Client: The target is the UPF0102 protein HY044_01295 from a Patescibacteria group bacterium, and the binder is a 70-residue minibinder.
Target sequence: MKQENKLKGSKGENIARVYLQNKGYKIIDQNFENKFGELDLIMSKENTLIFIEVKLKTGDDFGSPEEMINSHKLRQIQNTGVSYLQKFPEIDNLYAQKQIDAVCIVLGPKGKVIRINHYENITF
Starting binder sequence: QENEDDTEELDPEEQELASEAIRRIREELAARGELSKRERSRLFAQRLREFAAENGLPLYKVVQQYLKAQ

Backbone model:
Amino acid sequence: MKQENKLKGSKGENIARVYLQNKGYKIIDQNFENKFGELDLIMSKENTLIFIEVKLKTGDDFGSPEEMINSHKLRQIQNTGVSYLQKFPEIDNLYAQKQIDAVCIVLGPKGKVIRINHYENITF
Amino acid sequence: QENEDDTEELDPEEQELASEAIRRIREELAARGELSKRERSRLFAQRLREFAAENGLPLYKVVQQYLKAQ
């Protein structure tokens, strides 16, 4: 269970990272965590630092990955993002703008990517 | 046909250059006792951006090198 979830998480993050890199995003950091939460991908584009939440579901899972992104999760990401910037104030000074994005991925039964959707600047 | 400039890390010579610059900037700013923590962070970011530009290095790769040194 735990190992299987970690493998799916890493796969989703790799797919999202490559997808976003092809859109001109640059990787800054990944898999940051502390006692308050986790940040899956931290990327930049121009003067913006973007915290990206990645959600992945397979074709056998009920519901959409978008349903896993709610106000509680977003607040957790926001708080963890503030903590990241407090730990690295130089990064905070390098990027004038910050935002939270989500990348939602659906895989088919054989692991083929069925869809990827990128939601920019999600807030509640 | 376009794989040439999409590496995620500086090459080893560039990594050494960036590591040296990061260390030098940190030392120079630490020697200025009149700077607050906030001022030091702002000046560090400015100097790092200037280093990247002066050496033709992508900022994000220099930032990656900075993060590795933490």

Consultant: Every structure and outcome here is computed from models; no experiment has tested any of them.

Client: The first trial is E50A/Y60H. E50 is on the binder's helix 2 and Y60 on its helix 3. Were the binder to carry both swaps, how would it fare against the target relative to the starting design?

Consultant: Likely better, so both swaps carry forward into the baseline. Binder residue 50 has no steady target contact before or after. Residue 60 packs against the target's K26 either as tyrosine or as histidine. The contacts therefore don't explain the gain, and the pairing hides which swap earns it.

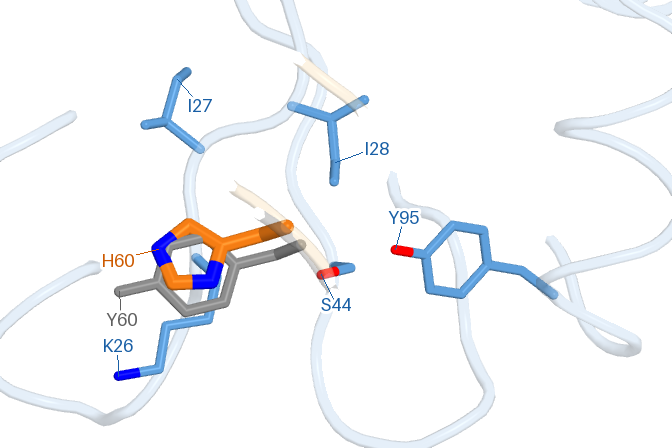
Close-up of Y60H, with the old side chain in gray, the new one in orange and target residues K26, I27, I28, S44 and Y95 in blue. Dashes in these pictures mark polar contacts in a single prediction; the text goes by what most predictions agree on, which may be fewer bonds.

Client: Next is S41N, on helix 2, where the binder's serine rests against the target's P89. Does the S41N variant bind the target more tightly than the baseline does?

Consultant: No, it is predicted to bind far less tightly, and S41 stays. The asparagine still sits against P89, so the contact list alone doesn't account for so large a drop. One possible reason is that asparagine is bulkier than serine and brings a polar amide up to a nonpolar proline.

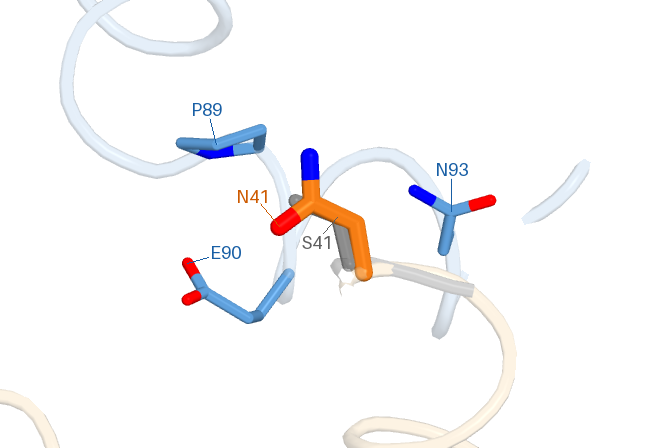
Close-up of S41N beside target residues P89, E90 and N93.

Client: Then L67F, on helix 3. The binder's leucine touches the target's I28, D29, F88 and I91. Pick the right word for the variant's binding: stronger or weaker?

Consultant: Weaker, by a large predicted margin, so L67 stays. Phenylalanine keeps all four contacts and adds Y84, while the binder's Y66 gains F88. But the binder's V63 loses its contact with I91. Perhaps the larger ring fits only by disturbing its neighbor.

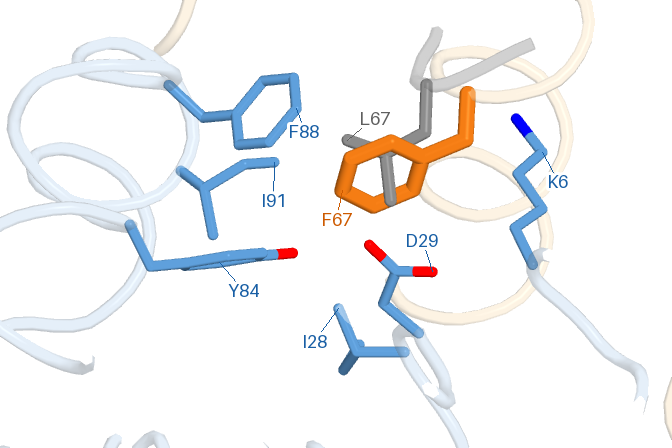
Close-up of L67F with target residues K6, I28, D29, Y84, F88 and I91.

Client: Now E4Q/R49I. E4 is in a binder loop without a steady target contact, and R49, on helix 2, has a side chain that hydrogen-bonds to the backbone of the target's L94. Is the interaction likely to be reinforced by this pair?

Consultant: No, it is likely to be badly undermined, and the baseline is unchanged. Residue 4 still makes no steady contact. I49 packs on the target's I28 and I91 instead, and the whole binder settles in a different pose. Isoleucine's side chain can't hydrogen-bond, which may be why the old placement is lost, though the two swaps aren't separated here.

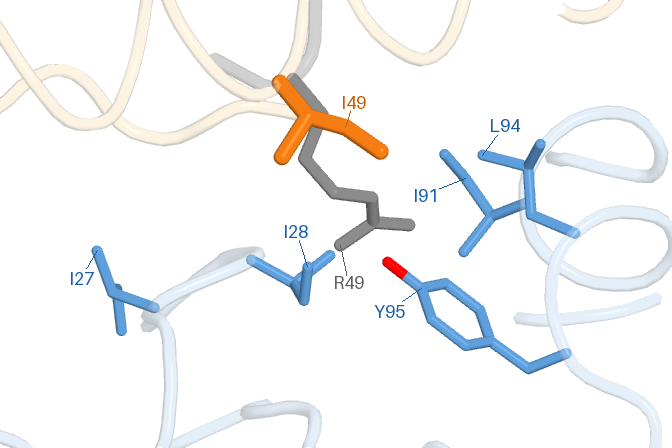
Close-up of R49I, the old binder laid onto the new pose, with target residues I27, I28, I91, L94 and Y95.

Client: Assume R42E/Y66K is introduced. R42, on helix 2, only grazes the target's N93. Y66, on helix 3, hydrogen-bonds to E90 and packs against E90 and I91. Is binding predicted to drop?

Consultant: Yes, sharply, so neither swap is kept. E42 still only grazes N93. K66 forms a salt bridge with the target's E90 but no longer touches I91, and the binder's R49 gains packing on L94. The new charge pair may not make up for the lost aromatic ring, but the trial can't apportion blame between the swaps.

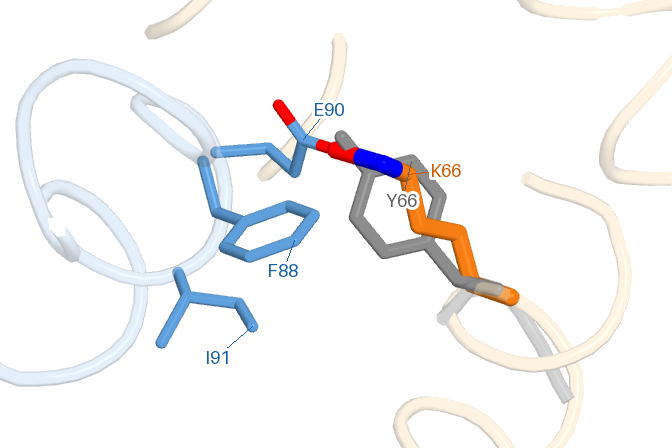
Close-up of Y66K with target residues F88, E90 and I91.

Client: What about A45L/Y66P? A45, on helix 2, packs on the target's N93 and L94, and Y66 is the residue from the last trial. How would this binder fare relative to the baseline?

Consultant: Likely much worse, and the baseline stands. The model can't place either new residue reliably at the interface, so there are no new contacts to interpret. Proline is a poor fit inside a helix, which may contribute, but the effect of A45L alone remains unknown.

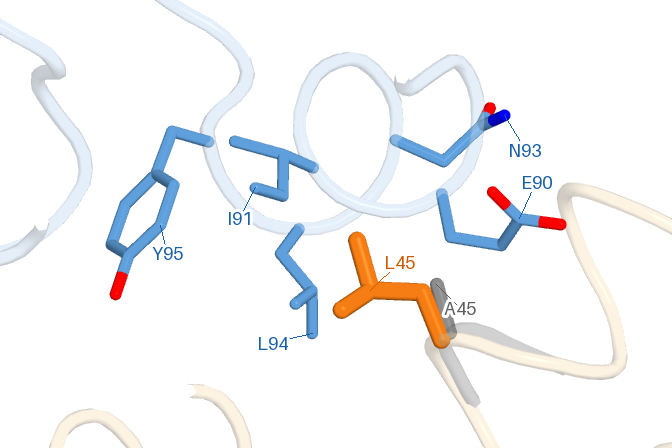
Close-up of A45L, the variant laid onto the earlier design's pose, with target residues E90, I91, N93, L94 and Y95.

Client: Back to position 41 with S41A, which removes the serine's hydroxyl next to the target's P89. Does this variant bind more tightly than the baseline?

Consultant: Yes, it is predicted to bind more tightly, and A41 joins the baseline. The alanine still packs on P89 and now also reaches E90. A small, nonpolar side chain probably suits the surface beside that proline, which also fits the poor forecast for asparagine here.

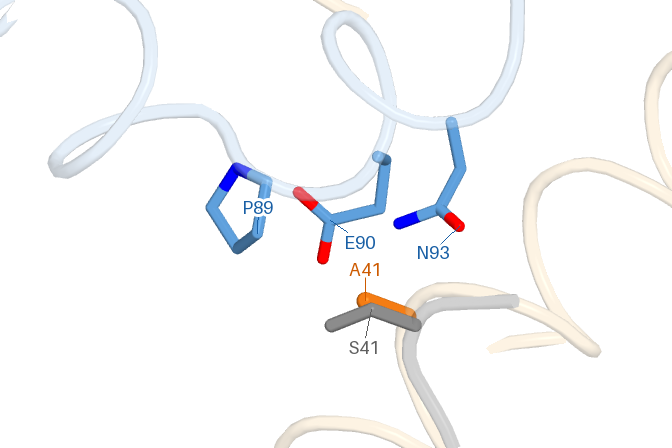
Close-up of S41A with target residues P89, E90 and N93.

Client: Now Y66F, which takes only the hydroxyl off the binder's helix 3 tyrosine. Stronger or weaker?

Consultant: Stronger, according to the prediction, and F66 is carried forward. The hydrogen bond to the target's E90 disappears, while the packing on E90 and I91 remains. The ring seems to matter more here than the hydroxyl, perhaps because burying a polar group has a cost that its hydrogen bond doesn't fully repay.

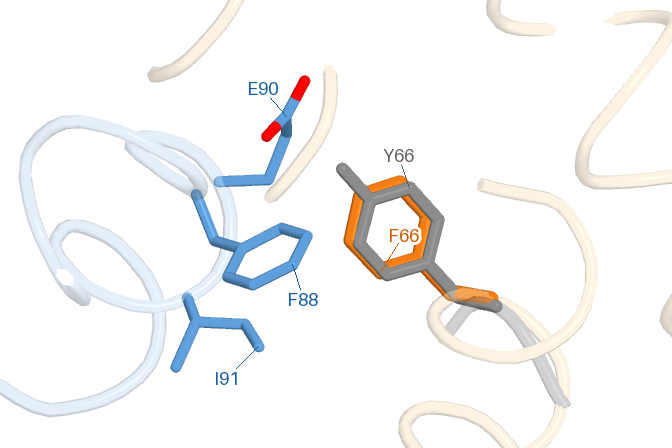
Close-up of Y66F with target residues F88, E90 and I91.

Client: R49M comes up alone, replacing the arginine that bonds to L94's backbone. Is the interaction likely to be reinforced?

Consultant: No, it is likely to be strongly undermined, so R49 stays. The model finds no dependable position for the methionine at the interface. Methionine is flexible and nonpolar, with no charge and no good replacement for arginine's hydrogen bond. With only one swap made, the predicted loss belongs to position 49.

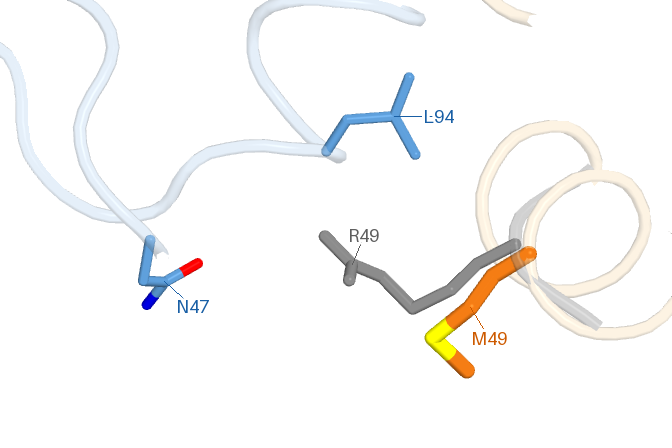
Close-up of R49M, the variant laid onto the earlier design's pose, with target residues N47 and L94.

Client: Assume E8F is introduced. E8 is in a binder loop. In the starting design it bonds to the target's Q21 and packs on I27, but in the current baseline it has no steady contact. Is binding predicted to drop?

Consultant: No, it's predicted to stay about level, and E8 is retained. F8 finds no steady contact either, and the binder's L59 loses its packing on the target's L94. Residue 8 appears to lie at the margin of the interface, where a change of side chain matters little.

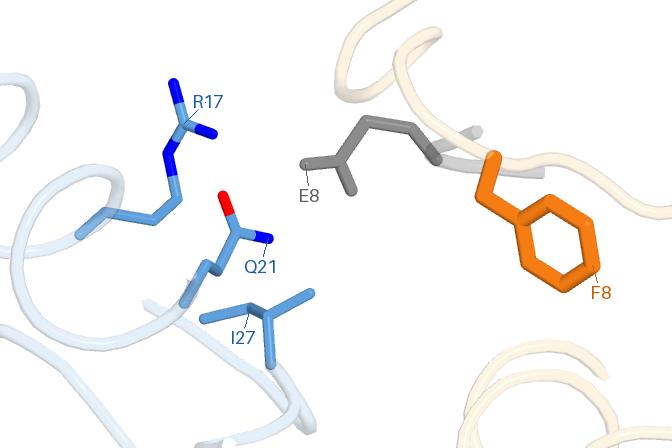
Close-up of E8F with target residues R17, Q21 and I27.

Client: And E8R, which reverses the charge at the same loop position? How would it fare relative to the baseline?

Consultant: Likely on par, so the baseline doesn't change. Like phenylalanine, R8 makes no steady contact, and L59 again loses L94. Even reversing the charge has little predicted effect, in keeping with a marginal position.

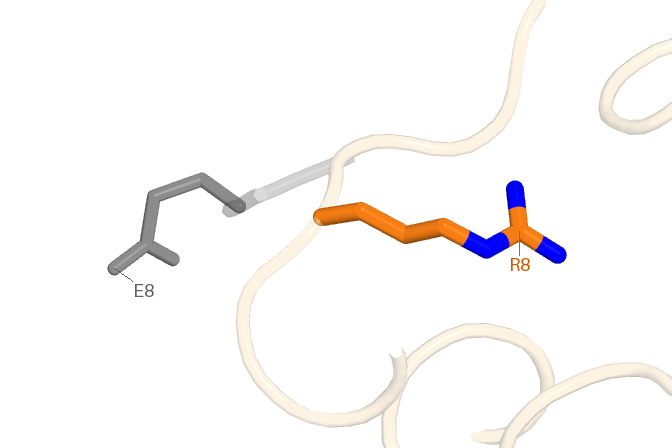
Close-up of E8R, the old binder laid onto the new pose, with no target residue close enough to be drawn.

Client: E8D keeps the negative charge on a shorter side chain. Does it bind more tightly than the baseline?

Consultant: No, about as tightly, by the prediction, and E8 remains. D8 does form a salt bridge with the target's R17, and the binder's Q64 gains packing on I28. An exposed salt bridge often adds little, because both charges give up water to form it; that may be the case here.

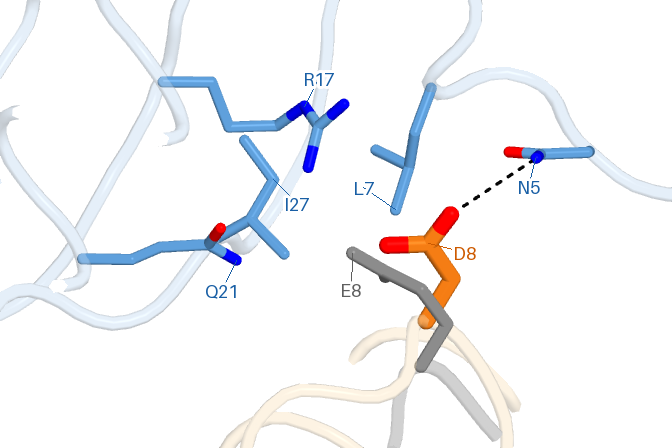
Close-up of E8D with target residues N5, L7, R17, Q21 and I27.

Client: Next, L67Y puts a ring with a hydroxyl where the binder's leucine meets I28, D29, F88 and I91. Stronger or weaker?

Consultant: Weaker, again by a large predicted margin, and L67 stays. Tyrosine keeps the leucine's contacts, then adds packing and a hydrogen bond with the target's Y84. As with phenylalanine, V63 loses I91. Extra contacts don't rescue either ring, so bulk at this position is the likelier problem.

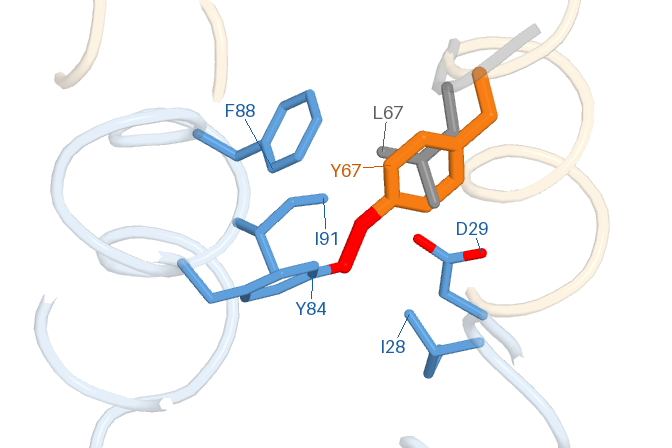
Close-up of L67Y with target residues I28, D29, Y84, F88 and I91.

Client: Now R49L/F66Y, which removes the arginine and restores the original tyrosine at 66. Is the interaction likely to be reinforced?

Consultant: No, it is likely to be greatly undermined, and both swaps are dropped. Neither residue has a reliable modelled position at the interface. Losing arginine's polar, charged group is a plausible cause given the R49M result, but F66Y also undoes an earlier gain, so the blame can't be divided cleanly.

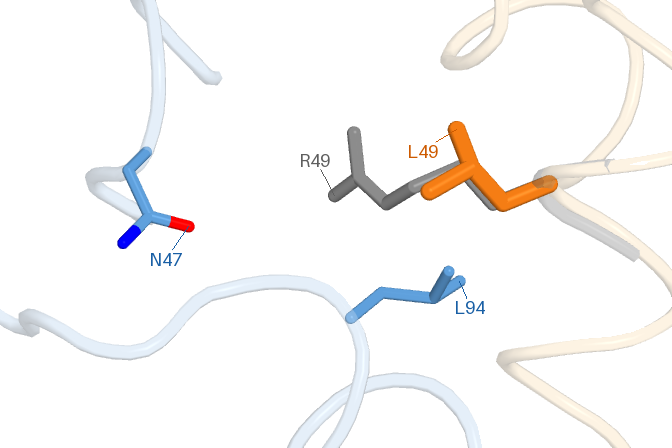
Close-up of R49L, the variant laid onto the earlier design's pose, with target residues N47 and L94.

Client: Assume L59I is introduced on helix 3, where the binder's leucine packs on the target's L94. Is binding predicted to drop?

Consultant: No, it's predicted to hold about level, and L59 stays. I59 only brushes L94 and Y95, but the binder's R49 picks up packing on L94. That may offset the loss, and the two side chains are equally greasy and similar in size.

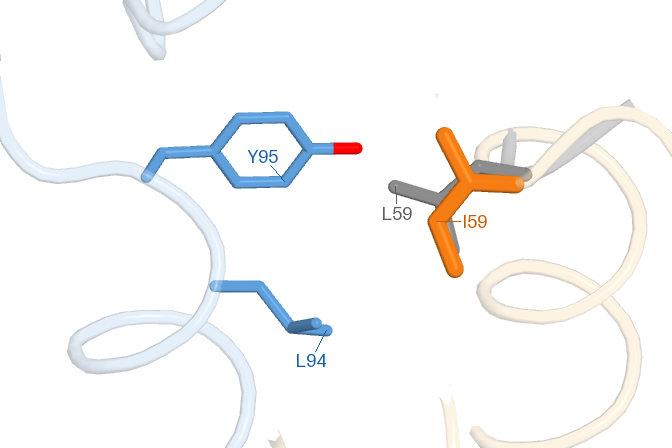
Close-up of L59I with target residues L94 and Y95.

Client: What of R49L/H60Y, which takes out the arginine again and returns 60 to tyrosine? How would it fare relative to the baseline?

Consultant: Likely worse, though not by as much as the other R49 replacements, so the baseline holds. L49 packs on the target's L94 but gives up the backbone hydrogen bond, which may explain the loss. Y60 packs on K26 just as H60 does, so its share is unclear.

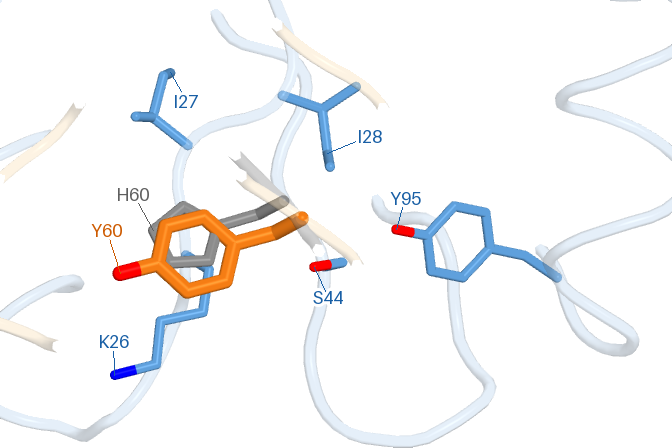
Close-up of H60Y with target residues K26, I27, I28, S44 and Y95.

Client: Then Q64F, on helix 3, where the binder's glutamine side chain hydrogen-bonds to the backbone of the target's I27. Does the variant bind more tightly?

Consultant: No, far less tightly, by the prediction, and Q64 stays. F64 merely grazes I28. E8 gains packing on I27, but L59 loses L94 and V63 loses I91. Phenylalanine can't replace the glutamine's side-chain hydrogen bond, which probably costs more than the added ring returns.

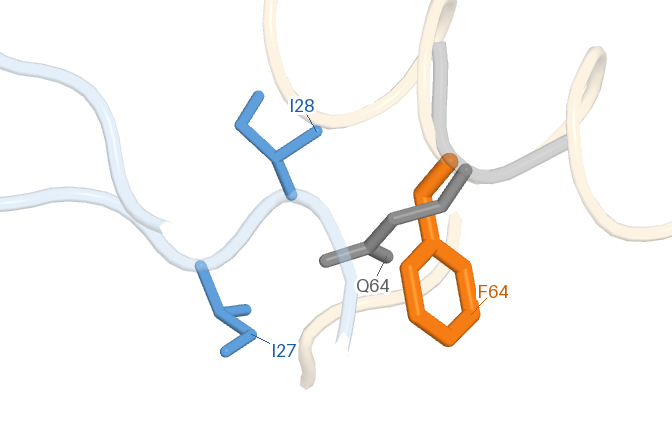
Close-up of Q64F with target residues I27 and I28.

Client: Which design comes out best overall, and what does this target want from a binder?

Consultant: The best is the baseline after Y66F, which carries E50A, Y60H, S41A and Y66F. It is predicted to bind far better than the starting design.
Final binder sequence: QENEDDTEELDPEEQELASEAIRRIREELAARGELSKRERARLFAQRLRAFAAENGLPLHKVVQQFLKAQ

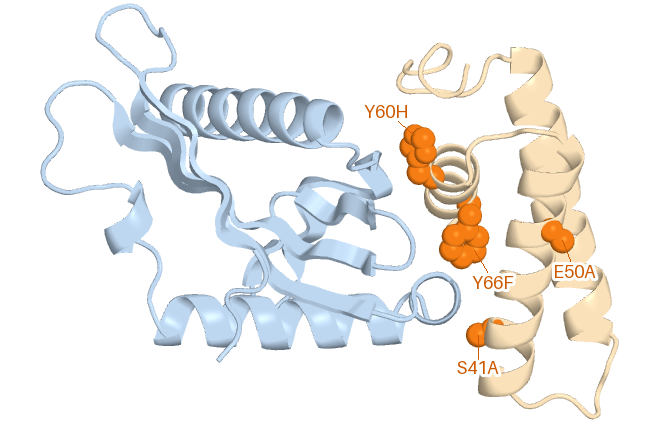
The whole final complex, with the target in pale blue, the binder in pale orange and the side chains that differ from the start as orange spheres.

Consultant: The predictions favor a mostly nonpolar binder face with a few well-placed polar groups. On helix 3, keep leucine at 67 against I28, D29, F88 and I91, and avoid aromatic rings there. Use phenylalanine at 66 against E90 and I91; lysine and proline fare badly there, though only in pairs with other swaps. Keep glutamine at 64 for I27's backbone. On helix 2, keep arginine at 49 for L94's backbone, since every nonpolar replacement tried is predicted to weaken binding, and methionine does so alone. Position 41 wants a small, nonpolar alanine beside P89, not asparagine.

Position 59 accepts leucine or isoleucine, and loop position 8 tolerates very different side chains. The separate effects of E50A, Y60H and A45L remain open. F44, V63 and Q70 also touch the target but are never swapped, so their contacts suggest a role without proving one. The broader lesson is that a new contact, even a salt bridge or hydrogen bond, doesn't guarantee a better prediction if it disturbs what already fits.